A glutamate projects from a helix in the middle of this site, with a greasy patch to one side and more charged residues to the other. It belongs to a bacterial DnaD domain-containing protein, our target, and the binder is a nanobody. All structures and binding outcomes here come from computation rather than measurement.

Target: MFFSVEFICSVGIPLSEIAITELGEFCNTFGSELIIEAVNRAIDENAPKWRYIRSILVSWEKKRVKTINDVAALDSQFEISK

Starting nanobody: QVQLVESGGGLVQAGGSLRLSCAASGRTSSIDKIGWFRQAPGKEREIVGAIIWKDNIPYYADSVRGRVTISRDYAQNTVYLQMNSLKPEDTAVYYCAARVRKRGFLAFSAGAYDYWGQGTQVTVSS

Folding the sequences together gives this model.
Amino acid sequence: MFFSVEFICSVGIPLSEIAITELGEFCNTFGSELIIEAVNRAIDENAPKWRYIRSILVSWEKKRVKTINDVAALDSQFEISK
Amino acid sequence: QVQLVESGGGLVQAGGSLRLSCAASGRTSSIDKIGWFRQAPGKEREIVGAIIWKDNIPYYADSVRGRVTISRDYAQNTVYLQMNSLKPEDTAVYYCAARVRKRGFLAFSAGAYDYWGQGTQVTVSS
Repeated sequence: MFFSVEFICSVGIPLSEIAITELGEFCNTFGSELIIEAVNRAIDENAPKWRYIRSILVSWEKKRVKTINDVAALDSQFEISK
Repeated sequence: QVQLVESGGGLVQAGGSLRLSCAASGRTSSIDKIGWFRQAPGKEREIVGAIIWKDNIPYYADSVRGRVTISRDYAQNTVYLQMNSLKPEDTAVYYCAARVRKRGFLAFSAGAYDYWGQGTQVTVSS
């Protein structure tokens, strides 16, 4: 959790008190590498906002993502289906 | 159009420290990220960490967090990997790599990186 909060703040994304609480819950679910991955996706999509990061994390939760490899598998399925 | 040269590798005792350098040249303004990777014999190449080039903001793989620091020298287009508390399992060829295109690849994946250095050997003796 500490490293994820530090990274988000470093890239200039403001976090409300509610967002910090939600982030803590997501960190327990996903671990720091997945949180950093979601933040990097938001930066790459030119949408460095908590709401966008949150939408990625909610989607991963619904898809039962547990590891970085699970995200890679989702990305591969998207490339194939397009 | 980006060239990367690693240096600073060598033999070091367990518990010791080592600083690697990655000198970037060519079209360095196109660089989005510099990543540090390593590959031990018989293993797949794995990320150590990366730095967001323009903002000088690093991030790290969990396996090395707390033991490594990535920083950028603004004056010389050089990225450093400071490694502390080295262990024999840190023995590997270390590579720096540059990402110039944002493609939605994984932040921790080698596949996102367009240009690669030749590598520098780090050997940690027990």

Numbering runs sequentially along each chain, not by an antibody scheme. That central glutamate is the target's E37, which meets the nanobody's CDR3. Each step mutates the parent, meaning the best design so far, and mutations are always in the nanobody.

The first step is I52G, in CDR2, and predicted affinity falls sharply. I52 rests against the target's F7, whereas the glycine variant cannot be placed reliably. Removing the side chain probably costs both hydrophobic contact and loop stiffness.

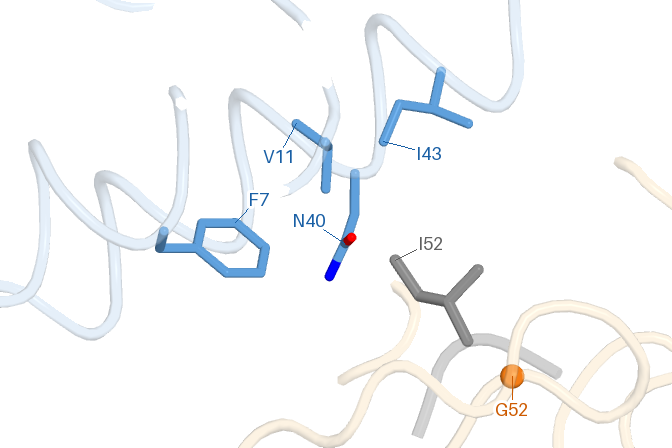
I52G near target F7, V11, N40 and I43, with the old side chain gray, the new one orange and target residues blue. In every panel, a dashed line is a polar contact in that particular model; some don't hold up in repeat predictions, and the text doesn't count them.

Y59F, also in CDR2, is predicted to improve binding. The ring keeps its contacts with target F7, I36 and N40, so this largely nonpolar spot may simply prefer it without a hydroxyl. Elsewhere, the nanobody's K33 trades a hydrogen bond to N40 for a salt bridge to D44, its Y60 reaches F3, and its F108 gains a backbone hydrogen bond to E37. Y59F joins the parent.

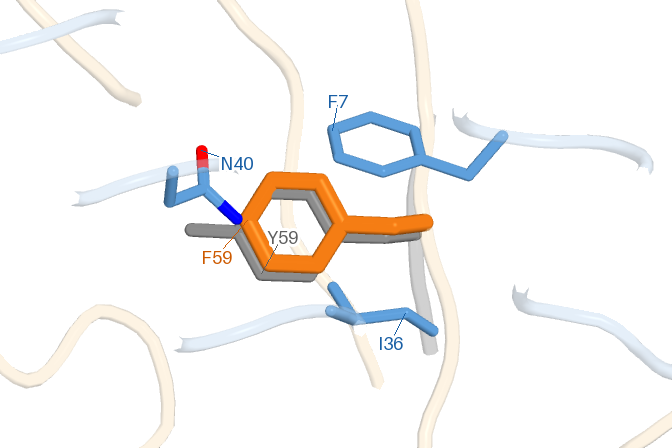
Y59F beside target F7, I36 and N40.

With F105R, in CDR3, predicted binding is greatly reduced. F105 lies against the target's R41, and the arginine variant has no dependable pose. Repulsion between the positive charges could contribute in this version of the loop.

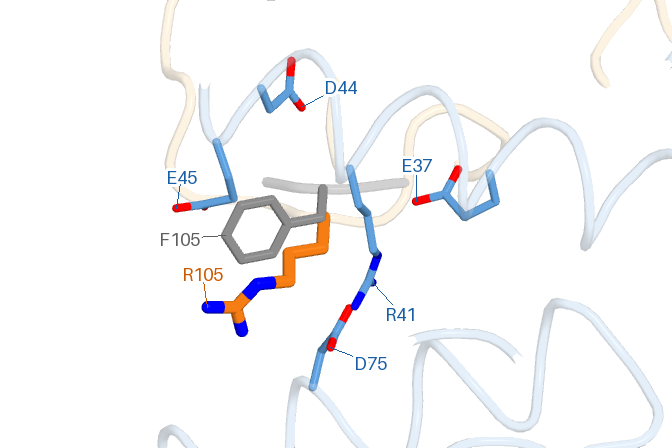
F105R among target E37, R41, D44, E45 and D75.

F105D leaves predicted binding essentially unchanged. The aspartate gives up the contact with target R41 and only grazes D44, suggesting that the ring is dispensable. The parent keeps F105.

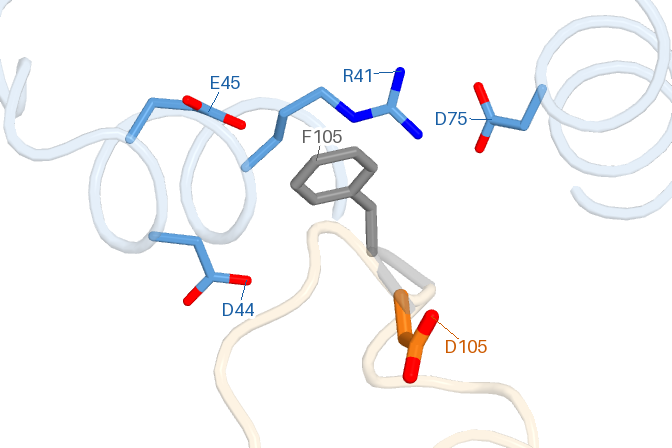
F105D with target R41, D44, E45 and D75.

Next is A107E, in CDR3, and predicted affinity falls steeply. A107 touches target N40 and hydrogen-bonds to E37 through its backbone. The variant finds no convincing placement, plausibly because it brings a long, negative side chain close to E37.

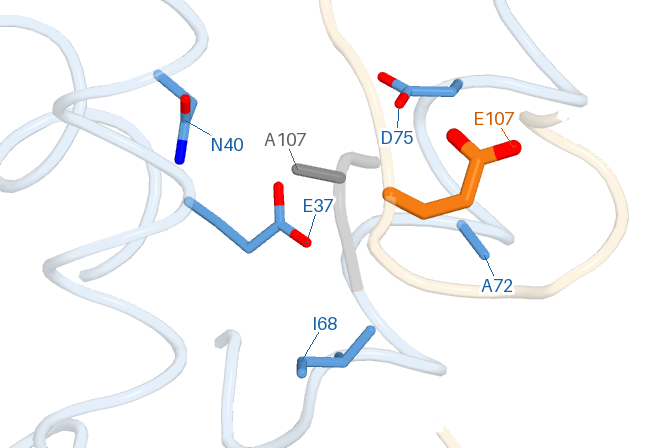
A107E laid onto the parent's pose, near target E37, N40 and I68.

R99E, in CDR3, is predicted to impair binding severely. R99 forms a salt bridge with the target's D44, and with glutamate the complex becomes uncertain. Reversing the charge presumably turns attraction into repulsion.

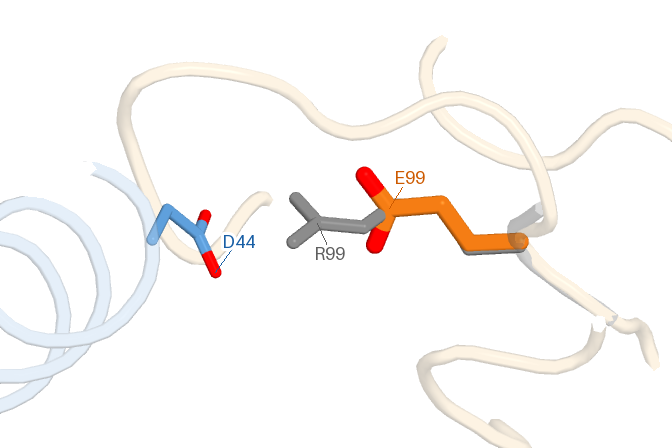
R99E laid onto the parent's pose, beside target D44.

For K33N, in CDR1, predicted binding is much reduced. The parent's lysine also pairs with target D44, and the variant yields no trustworthy pose. Asparagine is neutral and shorter, so it likely lacks both the charge and the reach.

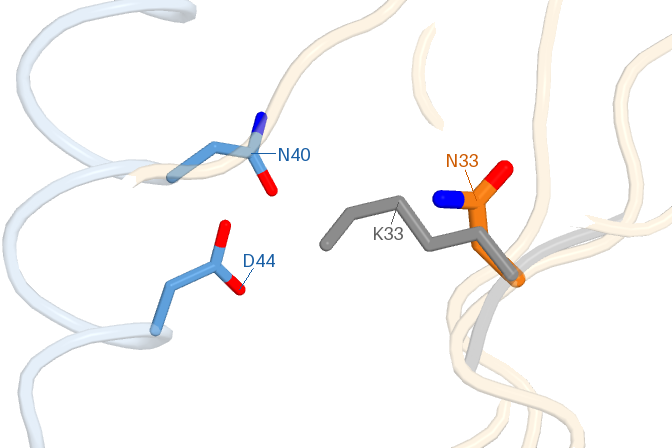
K33N laid onto the parent's pose, with target N40 and D44.

With A107V, predicted affinity rises. Valine keeps the backbone hydrogen bond to target E37 and the contact with N40. The nanobody's K33 regains its hydrogen bond to N40, while F59 loses touch with that residue. A little nonpolar bulk seems to fit where glutamate does not, and A107V is carried forward.

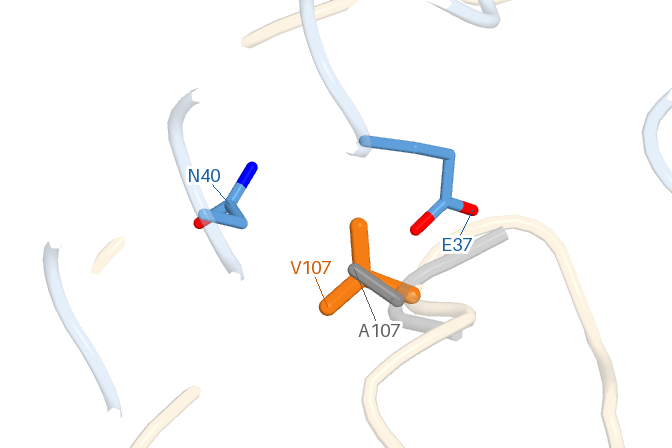
A107V against target E37 and N40.

F59L is predicted to impair binding heavily. F59 lies against target F7 and I36, but the leucine variant cannot be positioned with confidence. Being hydrophobic is apparently not enough here, and a branched side chain may fit less well than a flat ring.

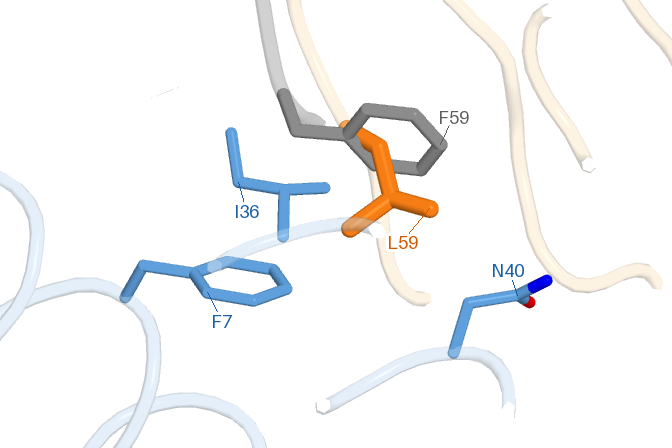
F59L near target F7, I36 and N40.

R99N brings a large fall in predicted affinity. The salt bridge to target D44 disappears, and asparagine makes no consistent contact in its place. Since a neutral replacement also fares badly, the arginine itself appears valuable.

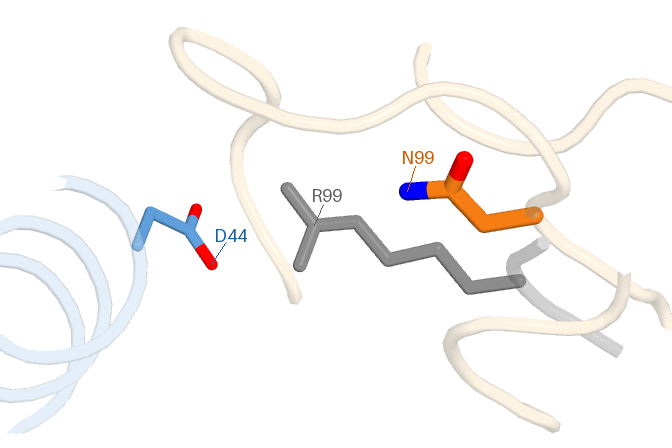
R99N with target D44.

The next step combines F105W and L106Y in CDR3, and predicted binding is sharply reduced. Position 105 stays peripheral, brushing target E37 and D75 instead of E37 and D44. L106 nestles among target E37, I68, V71 and A72, and tyrosine loses A72. The nanobody's F108 loses I68 and E37, backbone hydrogen bond included. New contacts from its F59 to N40 and its G104 backbone to R41 do not compensate. This step cannot separate the effects of the two mutations.

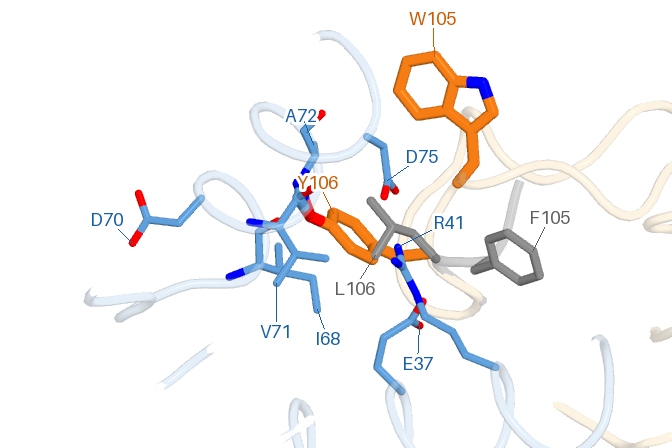
F105W and L106Y among target E37, R41, I68, V71, A72 and D75.

L106F is predicted to impair binding substantially. The ring keeps target E37 and I68 but loses V71 and A72. Although the nanobody's K102 picks up D44, its F108 again loses its hold on E37 and I68. A ring at 106 may fit poorly enough to displace the neighboring loop.

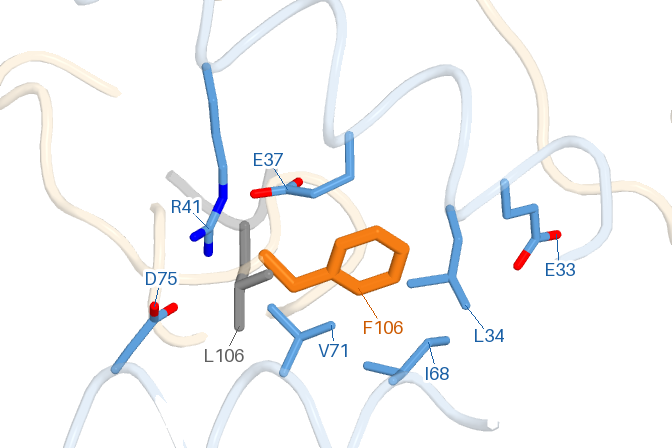
L106F near target E37, I68 and V71.

With F59S, predicted affinity falls. Serine still touches target F7 and I36, presumably with less surface, and the nanobody's K33 loses its hydrogen bond to N40. The contacts do not explain why serine does less harm than leucine.

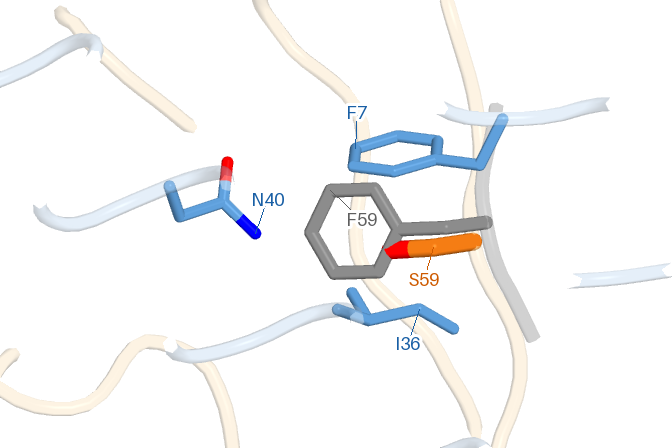
F59S beside target F7, I36 and N40.

G104Y and F105R are made together in CDR3, and predicted binding is improved. Position 104 goes from skimming target D44 to skimming A72. R105 replaces a marginal phenylalanine, lying along target R41 despite their like charges and forming a salt bridge with E45. F105R alone did badly earlier, so context seems to matter, but this design has both Y104 and V107, and neither new mutation can claim the credit alone. Both enter the parent.

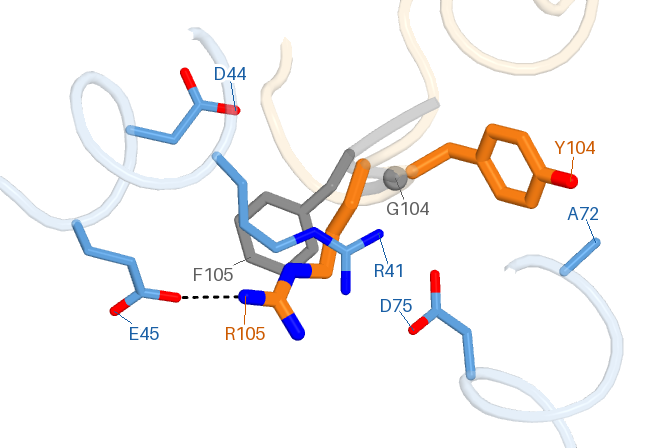
G104Y and F105R with target R41, D44, E45, A72 and D75.

After R105Y, predicted binding is reduced. Tyrosine touches target R41 and D44 and hydrogen-bonds to E45, but cannot form the salt bridge. In this loop, pairing with E45 appears worth the cost of a positive charge near R41.

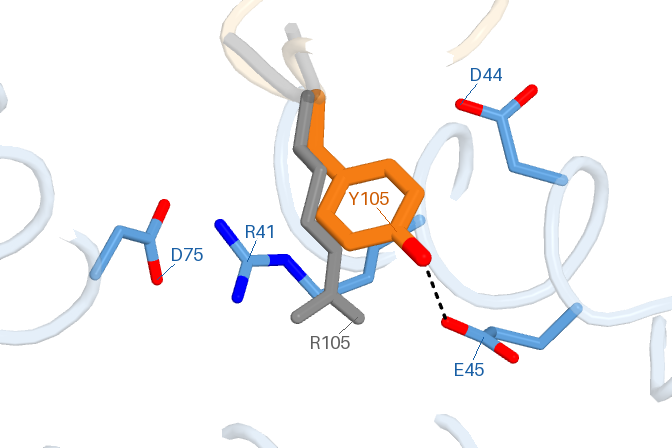
R105Y near target R41, D44 and E45.

L106Y, now on its own, makes predicted affinity fall a long way. Like phenylalanine, tyrosine keeps target E37 and I68 and loses V71 and A72. The nanobody's R105 loses its salt bridge to E45, and F108 loses its contact and backbone hydrogen bond with E37. This strengthens the inference that a ring here unsettles CDR3.

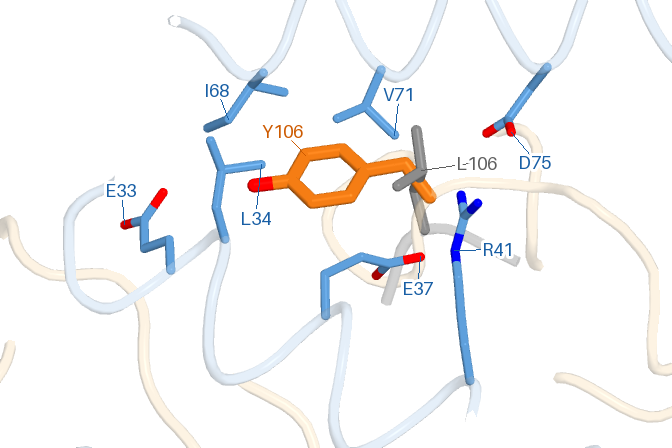
L106Y among target E37, R41, I68 and V71.

F108N, in CDR3, is predicted to impair binding drastically. F108 spans target E33, I36, E37 and I68, with its backbone hydrogen-bonded to E37, while the variant has no reliable pose. Asparagine could make the same backbone bond, so the missing nonpolar surface is the likelier cause.

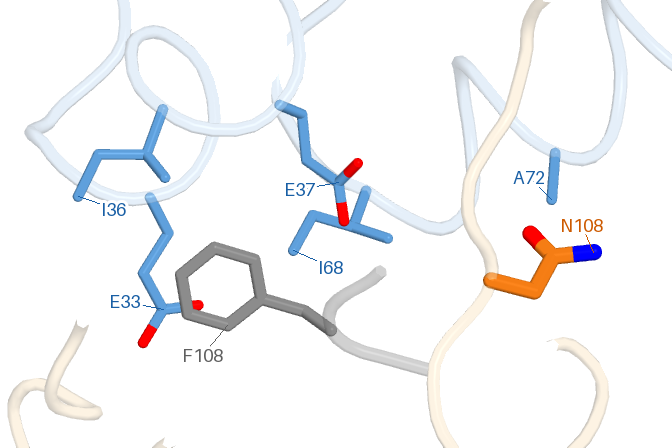
F108N laid onto the parent's pose, with target E33, I36, E37 and I68.

The best design carries Y59F, G104Y, F105R and A107V. Its predicted binding is greatly improved over the start, and its interface is modelled with confidence.

Final nanobody: QVQLVESGGGLVQAGGSLRLSCAASGRTSSIDKIGWFRQAPGKEREIVGAIIWKDNIPFYADSVRGRVTISRDYAQNTVYLQMNSLKPEDTAVYYCAARVRKRYRLVFSAGAYDYWGQGTQVTVSS

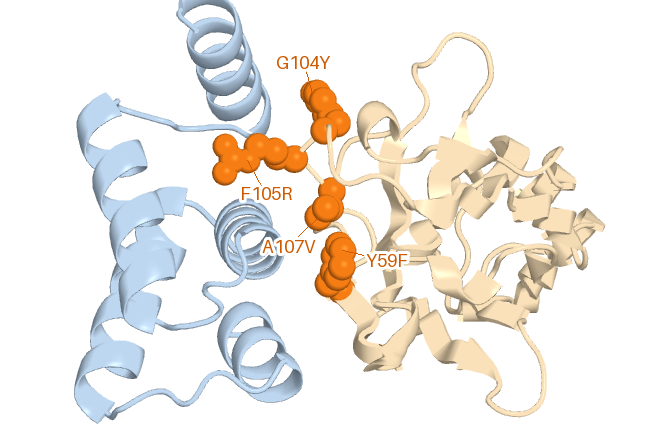
The final complex, with the target pale blue, the nanobody pale orange and side chains that differ from the start as orange spheres.

So what does this target want? The predictions favor nonpolar cover for its F7 and I36, from nanobody I52 and a phenylalanine at 59, with I57 alongside but untested. Around target E37, they favor leucine at 106 to reach V71 and A72, a compact valine at 107 and phenylalanine at 108, with the backbones of 107 and 108 hydrogen-bonding to the glutamate. At the polar end they favor long, positive side chains: R99 for target D44, K33 near N40 and D44, and R105 for E45, though that arginine is favored only in the design with Y104 and V107.

The changes to avoid, by these predictions, are rings at 106, an acid at 107, loss of the positive charge at 33 or 99, and smaller side chains at 52 or 108, or in place of the ring at 59.